# Substitutions in an antibody Fv against the bacterial RNA-binding protein KhpA

Target, KhpA: MVTMEEELIAYIARALVDRPGEVTVTKSPGEGLEILQLRVASEDVGKVIGKHGRIARALRTLLSASAHASQTRYALEIID

Starting Fv, numbered sequentially along each chain: VH: QVQLKQSGPGLVQPSQSLSITCTVSGFSLTDYRVHWVRQSPGKGLEWLGVIYGRGTKFYNTPFTSRLSINKDNSKSQVFFKMNSLQSNDTAIYYCARFDFELLNEPDYWGQGTLVTVSA VL: DILLTQSPVILSVSPGERVSFSCRASQSVGNHLHWYQQRTNGSPRLLIKYASYLVSGIPSRFSGSGSGTDFTLSINSVESEDIADYYCQQYFQGIITFGAGTKLELK

Folding the sequences together gives this model.
């Protein structure tokens, strides 16, 4: 099942990139931590990381806020 | 059996270039990114850059003008080149596959290449 | 950039003692903080991912805790094979930073 957090990250990433059809979010299950893998087209990696990593940090902040409400912790990894 | 094997140690004259080949086995370079890290007495462990599975590259800011990372996926080789070396570039250079996508998996490091820049 | 400050610089302990290593980040890194061991003449070895998750094959005497800016690595009963340097690392996409390390030595 796709979680709200996966859908949220995918939605934001699609708004930031030039090739939204290549955006996918998957997760590796773990005990108490779920690692979300955001895949984008190679030319779009910089758009989801952002200058000095500030976009990636904002995405992590959103996930931390969701984790507080849901008691599930998230980590975010960006891949091409 | 994931392995990263690096070309051997080097003595480099000031202002010359450094080249290191990292040959990987047990995984495909199209599926994993490879990082470069160096370690020196003056600066400790210092991340230099990364090449992603589909070729995206990022270099740490101080190195953007003189660092080049490339790869040949079919040969399972990653190529590290750094220009204009000075004595403070003396360090052990590592290639590494960090694996933060799976919670319990280790990362994998090459054996290191000692690079000495003569004074 | 995020600066990781490790303290103390050197820990000297007797075998069997509990020891703790401190890492402080200049900005919050959430749970994106990892711990490495490096023995003399060895490559770094990952011990702990995401502040508290023990990597497969690492002895259970190692543990990690913390979030945000303050992190701790602990060894609950030090063994002679634990003599090494210990580093924290944070990873943002595009930027990785390491602490300067803490040396563990036996009395």
């Amino acid at each position: 099942m796709v979680t709200m957090e996966e859908e949220l990250i995918a939605y934001i990433a699609r708004a930031l990139v030039d090739r939204p059809g290549e955006v996918t979010v998957t997760k590796s299950p773990g005990e108490g931590l779920e690692i979300l893998q955001l895949r984008v087209a190679s030319e779009d990696v910089g758009k989801v990381i952002g200058k000095h990593g500030r976009i990636a940090r904002a995405l992590r902040t959103l996930l931390s806020a969701s984790a507080h409400a849901s008691q599930t912790r998230y980590a975010l990894e960006i891949i091409d | 059996q994931v392995q990263l094997k690096q070309s051997g140690p080097g003595l480099v004259q000031p202002s010359q270039s450094l080249s290191i080949t990292c040959t990987v086995s047990g995984f495909s370079l199209t599926d994993y990114r490879v990082h470069w890290v160096r370690q020196s007495p003056g600066k400790g462990l210092e991340w230099l850059g990364v090449i992603y599975g589909r070729g995206t590259k990022f270099y740490n800011t101080p190195f953007t003008s003189r660092l080049s990372i490339n790869k040949d996926n079919s040969k399972s080789q990653v190529f590290f080149k750094m220009n204009s070396l000075q004595s403070n570039d003396t360090a052990i250079y590592y290639c590494a596959r960090f694996d933060f996508e799976l919670l319990n998996e280790p990362d994998y490091w090459g054996q290191g290449t000692l690079v000495t820049v003569s004074a | 950039d995020i600066l990781l400050t490790q303290s103390p610089v050197i820990l000297s302990v007797s075998p069997g003692e509990r020891v703790s290593f401190s890492c402080r980040a200049s900005q919050s890194v959430g749970n994106h903080l990892h711990w490495y061991q490096q023995r003399t003449n060895g490559s770094p070895r990952l011990l702990i991912k995401y502040a508290s998750y023990l990597v497969s094959g690492i002895p259970s005497r190692f543990s990690g805790s913390g979030s945000g800016t303050d992190f701790t690595l602990s060894i609950n009963s030090v063994e002679s094979e634990d003599i090494a340097d210990y580093y924290c690392q944070q990873y943002f996409q595009g930027i990785i930073t390491f602490g300067a390390g803490t040396k563990l030595e036996l009395k």

All structures and outcomes here were computed rather than measured, with each effect judged at the predicted binding interface.

Step 1. Heavy-chain L102I was predicted to be neutral. In CDR-H3, leucine had only grazed target S28 and I35, and isoleucine grazed I35 alone. Rearranging a hydrophobic side chain with so little contact probably mattered little, and the starting Fv remained the template.

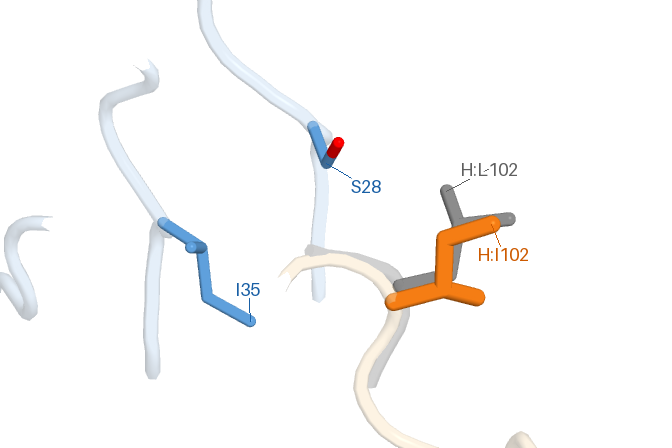
Heavy-chain L102I near target S28 and I35, with the old side chain gray, the new one orange and target residues blue. Each close-up shows one of several predicted models, with close polar atoms joined by dashes; some don't hold up in repeat predictions, and the text doesn't count them.

Step 2. Heavy-chain R54S with light-chain Y53F ranked lower and was dropped. In CDR-H2, serine gave up arginine's hydrogen bond to the backbone of target V40, although it packed against target S42 and hydrogen-bonded to D80. In CDR-L2, phenylalanine still lay against target L33 but, lacking a hydroxyl, lost the hydrogen bonds to R73 and the E31 backbone. Heavy-chain T56 also lost a bond to target D80. The missing polar contacts may explain the decline, though neither substitution can be singled out.

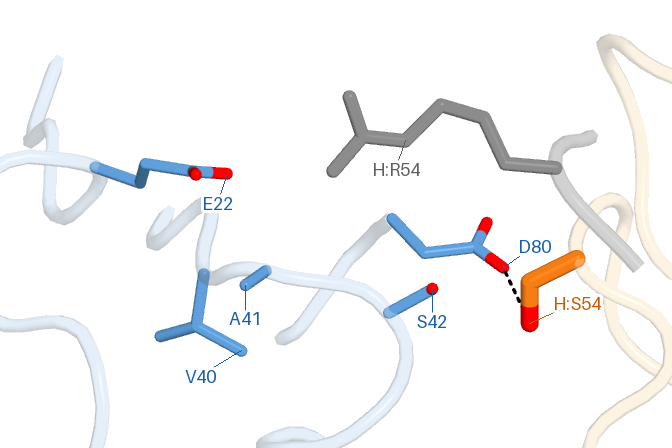
Heavy-chain R54S with target V40, S42 and D80.

Step 3. Heavy-chain R54H/E101R was inferior by the score, so the template stood. Histidine packed against target S42, V45 and D80 but made neither of arginine's hydrogen bonds, and nearby heavy-chain T56 lost bonds to target S42 and D80. In CDR-H3, E101 had sat close to the like-charged target E77. Arginine removed that repulsion and reached target I79, yet formed no salt bridge with E77 and lost a backbone hydrogen bond to Q37. Any electrostatic relief was perhaps outweighed by the lost bonds.

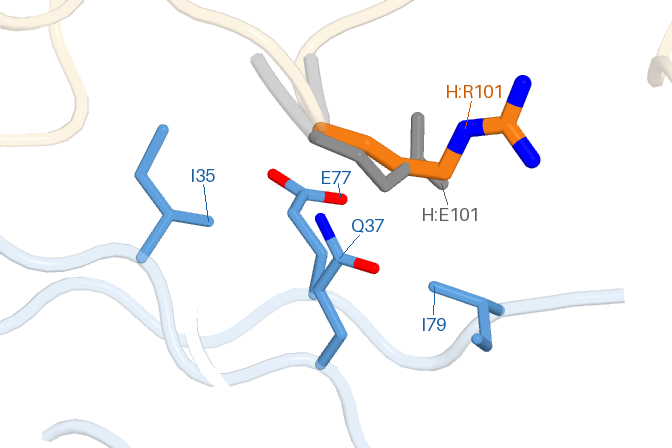
Heavy-chain E101R with target Q37, E77 and I79.

Step 4. Light-chain H32N/Y91H ranked level with the template and was not kept. In CDR-L1, H32 had hydrogen-bonded to target R60 and packed against R60, A75 and L76, whereas the smaller asparagine merely brushed R60 and A75. In CDR-L3, H91 preserved the backbone hydrogen bond to target R60 and added a bond to E77. A loss at one position may have offset a gain at the other.

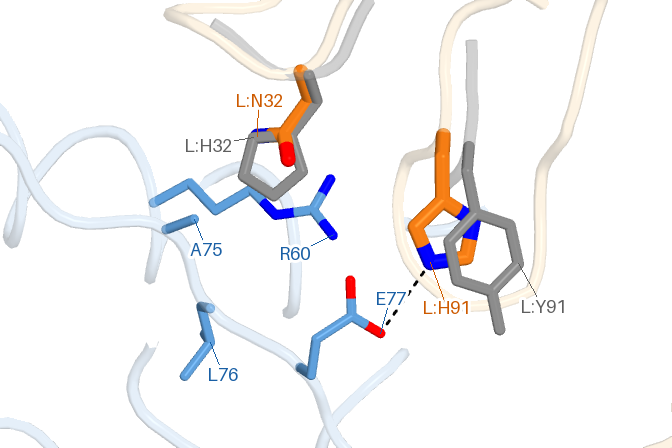
Light-chain H32N/Y91H with target R60, A75, L76 and E77.

Step 5. Heavy-chain Y52V ranked far lower and was discarded. The CDR-H2 tyrosine had rested against I79 and D80 at the end of the target chain. Valine is short and cannot hydrogen-bond through its side chain, so it may have offered that site too little. The variant could not be placed on the target with confidence, leaving its contacts unknown.

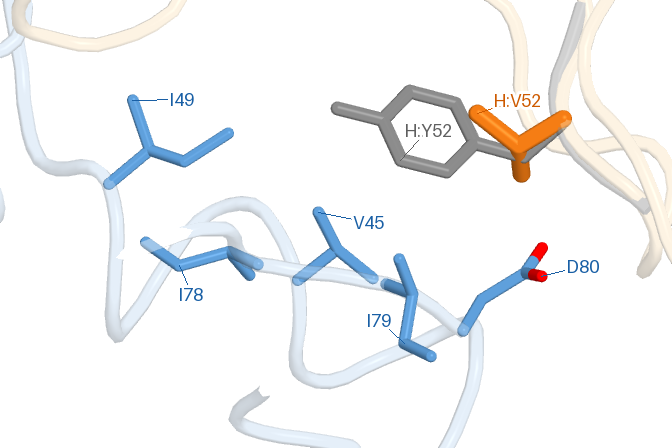
Heavy-chain Y52V laid onto the earlier design's pose, near target I79 and D80.

Step 6. Light-chain H32Y was predicted to be beneficial and became the template. Tyrosine kept the packing against target R60 and A75, and traded histidine's hydrogen bond to R60 for one to the backbone of L76. Its longer reach plausibly let it bond to the target strand while its ring stayed against the arginine. Light-chain N31 lost a bond to the target Y74 backbone, but new packing appeared, including light-chain Y91 against target R60 and heavy-chain L103 against target L33.

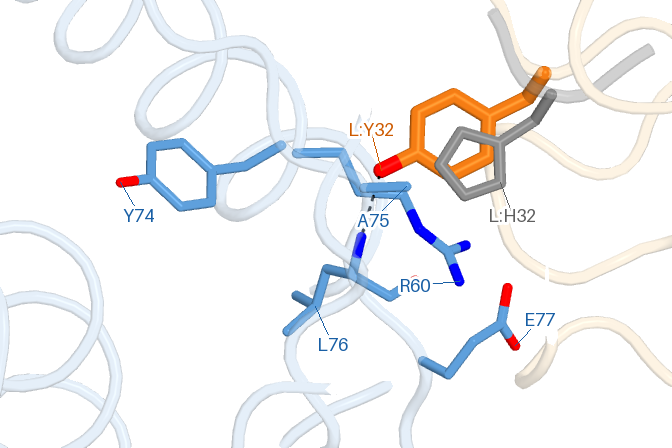
Light-chain H32Y with target R60, A75 and L76.

Step 7. Heavy-chain T56L was predicted to be strongly deleterious and was rejected. This CDR-H2 threonine had hydrogen-bonded to the backbone of target S42, bonded twice to D80 and packed against V45 and D80. Leucine retained only the V45 contact, and heavy-chain R54 and G55 lost their hydrogen bonds to target D80 too. A bulkier side chain with no hydroxyl apparently unsettled the whole loop's hold on that aspartate.

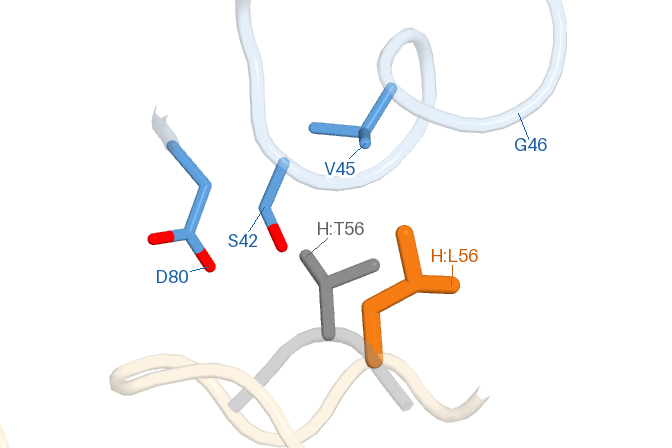
Heavy-chain T56L with target S42, V45 and D80.

Step 8. Heavy-chain E101L with light-chain Q93D was superior by the score, and both were carried forward. Leucine kept glutamate's packing against target Q37 and E77, added I79 and took a negative charge away from an acidic neighbor. In CDR-L3, Q93 had packed against target G53 and R57, while aspartate only lightly touched those residues and H52. Its charge might suit the nearby arginine, though no salt bridge appeared. The leucine offers the clearer rationale, but neither substitution was tested alone.

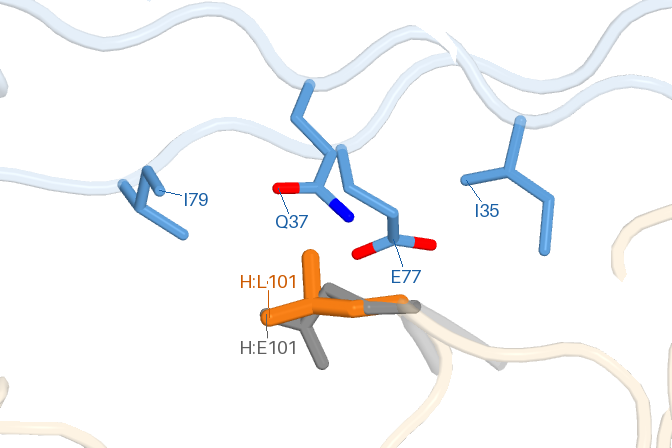
Heavy-chain E101L with target Q37, E77 and I79.

Step 9. Light-chain Y91H, this time alone, ranked higher and joined the template. Tyrosine had by then also been hydrogen-bonded to target E77. Histidine kept that bond, the packing against E77 and the backbone bond to R60, but no longer packed against R60. Heavy-chain T56 gained a bond to target S42 and heavy-chain L103 touched target I35, while heavy-chain R33 lost its salt bridge with target E77. The smaller ring may have let the interface settle better, though these mixed changes give no clear explanation.

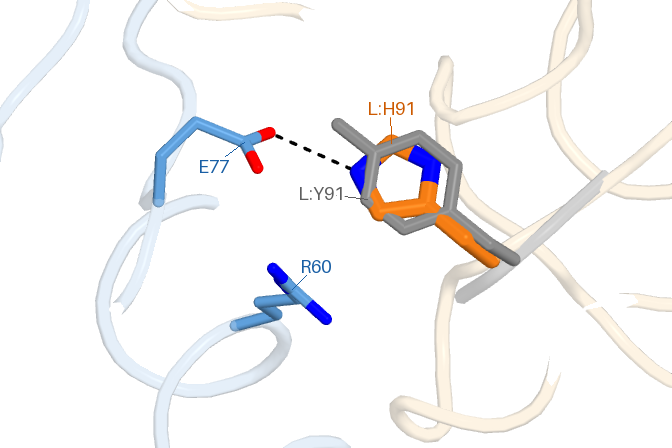
Light-chain Y91H with target R60 and E77.

Step 10. Heavy-chain G55H with light-chain Y50R was inferior by the score and was set aside. G55 had bonded through its backbone to target D80, whereas histidine made no lasting contact. In CDR-L2, arginine turned tyrosine's hydrogen bond with target E77 into a salt bridge but abandoned the packing against L33, I35 and A75. Heavy-chain R33 gained a salt bridge with target D80 and lost its bond to the I78 backbone. The new charge pairs seemingly could not repay the lost packing and backbone bonds.

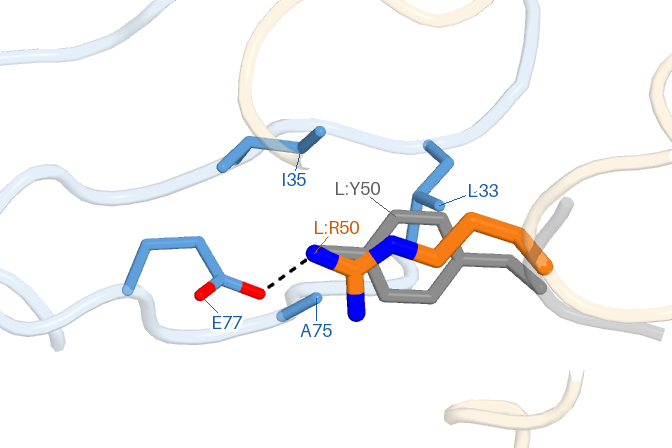
Light-chain Y50R with target L33, I35, A75 and E77.

Step 11. Light-chain Y32G/F92Y ranked below the template, which was retained. Glycine removed the ring that had packed against target R60 and A75, along with the hydrogen bond to the L76 backbone. In CDR-L3, Y92 preserved phenylalanine's contacts with target R57 and R60 and added two hydrogen bonds to T61. The emptied position 32 is the likelier cause, although the pairing leaves F92Y's own effect unknown.

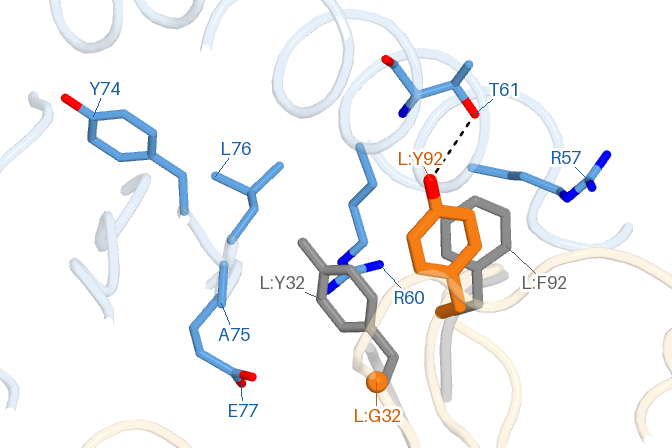
Light-chain Y32G/F92Y with target R60, T61, A75 and L76.

Step 12. Heavy-chain Y52S/L103F was predicted to be neutral and was not adopted. Serine replaced tyrosine's packing against target I79 and D80 with a hydrogen bond to D80. In CDR-H3, phenylalanine touched target G30 instead of L33 and I35. Heavy-chain R33, R54 and G55 each lost a hydrogen bond, so the contacts do not readily explain the even result. Serine's hydroxyl may have supplied something that valine lacked in step 5, but the template and accompanying substitution also differed.

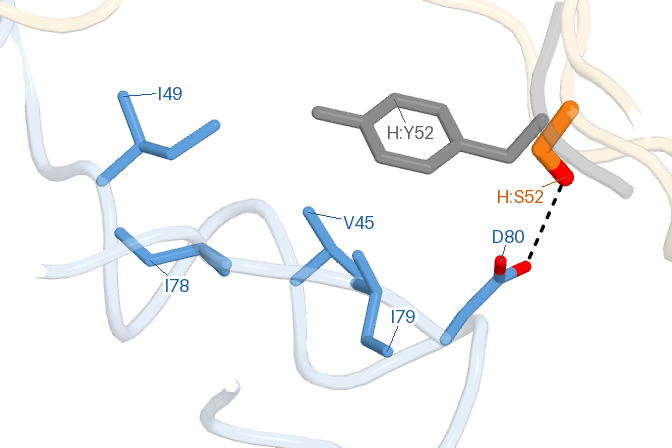
Heavy-chain Y52S with target I79 and D80.

Step 13. Heavy-chain L102Q made no appreciable difference to the ranking, and leucine stayed. Both side chains only skimmed target S28 and I35. Together with step 1, this suggested a peripheral position that accepted polar and hydrophobic residues alike.

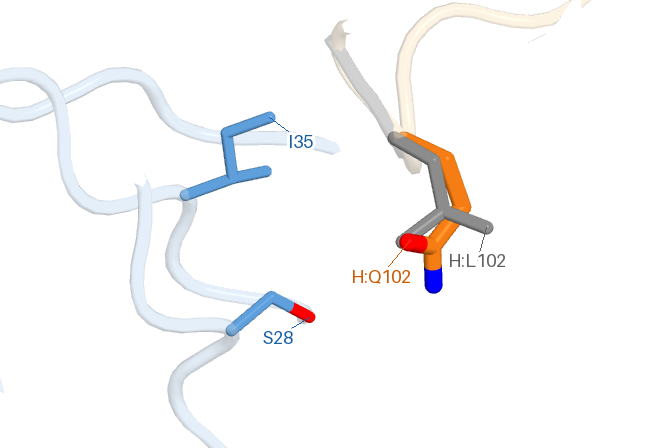
Heavy-chain L102Q near target S28 and I35.

Step 14. Light-chain F92M/I95L was comparable by the score, leaving the template unchanged. Methionine reproduced phenylalanine's packing against target R57 and R60 and its backbone hydrogen bond to R60. Leucine touched target H52 more lightly than isoleucine had. Position 92 seemed to need a sizable side chain against the two arginines more than an aromatic ring as such.

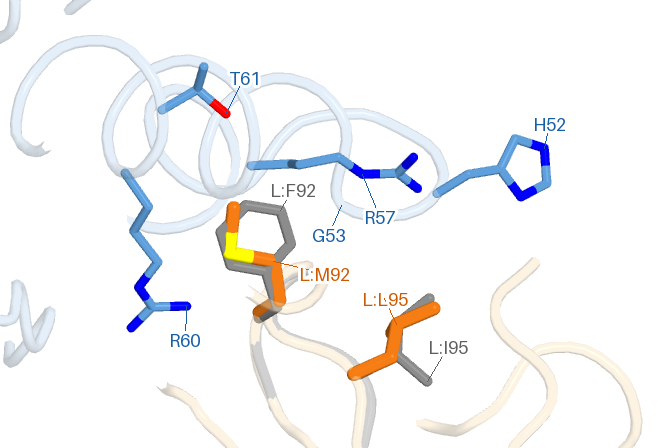
Light-chain F92M/I95L with target H52, R57 and R60.

Step 15. Heavy-chain R54N was predicted to be deleterious and was not kept. Arginine had packed against target R39 and D80 and made a backbone hydrogen bond to D80, despite sharing R39's positive charge. Asparagine removed that repulsion but contacted only target S42. Heavy-chain G55 and T56 lost hydrogen bonds to target D80 and S42, respectively, and heavy-chain Y52 left target I79. As in steps 2 and 3, a shorter residue here came with lost bonds around D80, suggesting that arginine helped position the loop.

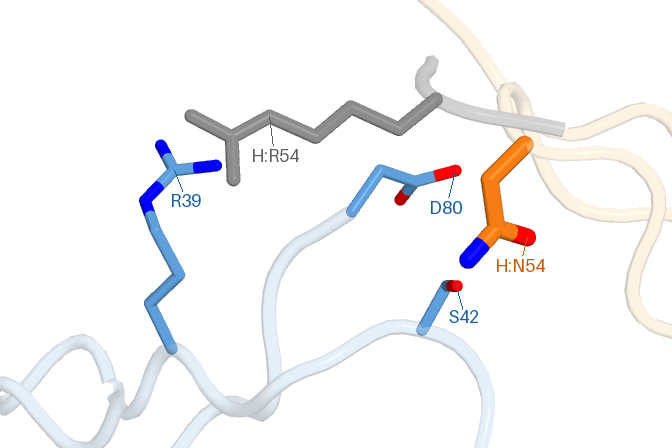
Heavy-chain R54N with target R39, S42 and D80.

The best design was the template from step 9, carrying heavy-chain E101L and light-chain H32Y/Y91H/Q93D. It ranked far higher than the starting Fv, and its interface was predicted with confidence.

Final Fv: VH: QVQLKQSGPGLVQPSQSLSITCTVSGFSLTDYRVHWVRQSPGKGLEWLGVIYGRGTKFYNTPFTSRLSINKDNSKSQVFFKMNSLQSNDTAIYYCARFDFLLLNEPDYWGQGTLVTVSA VL: DILLTQSPVILSVSPGERVSFSCRASQSVGNYLHWYQQRTNGSPRLLIKYASYLVSGIPSRFSGSGSGTDFTLSINSVESEDIADYYCQQHFDGIITFGAGTKLELK

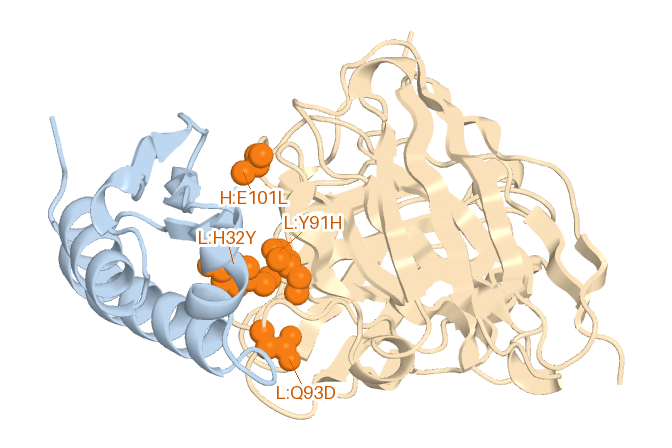
The final complex, with the target pale blue, the binder pale orange and side chains that differ from the start as orange spheres.

Against KhpA, the predictions favor a heavy-chain CDR-H2 that surrounds target D80 with hydrogen bonds: a long arginine at 54, probably glycine at 55, and a small, hydroxyl-bearing threonine at 56, with Y52 against target I79. Heavy-chain 101 appears suited to an uncharged, hydrophobic residue beside target E77 and I79, while 102 is permissive.

In the light chain, they favor tyrosine at 32 to span target R60 and the L76 backbone, and histidine at 91 to bond with R60 and E77. Y50 covers target L33, I35 and A75, and phenylalanine or methionine at 92 lies against target R57 and R60. Aspartate at 93 has support only together with heavy-chain L101.

The predictions argue most strongly against valine at heavy-chain 52 and leucine at heavy-chain 56. They also disfavor shortening heavy-chain R54 and, on evidence from paired substitutions, stripping the side chain from light-chain 32 or trading broad packing for a salt bridge.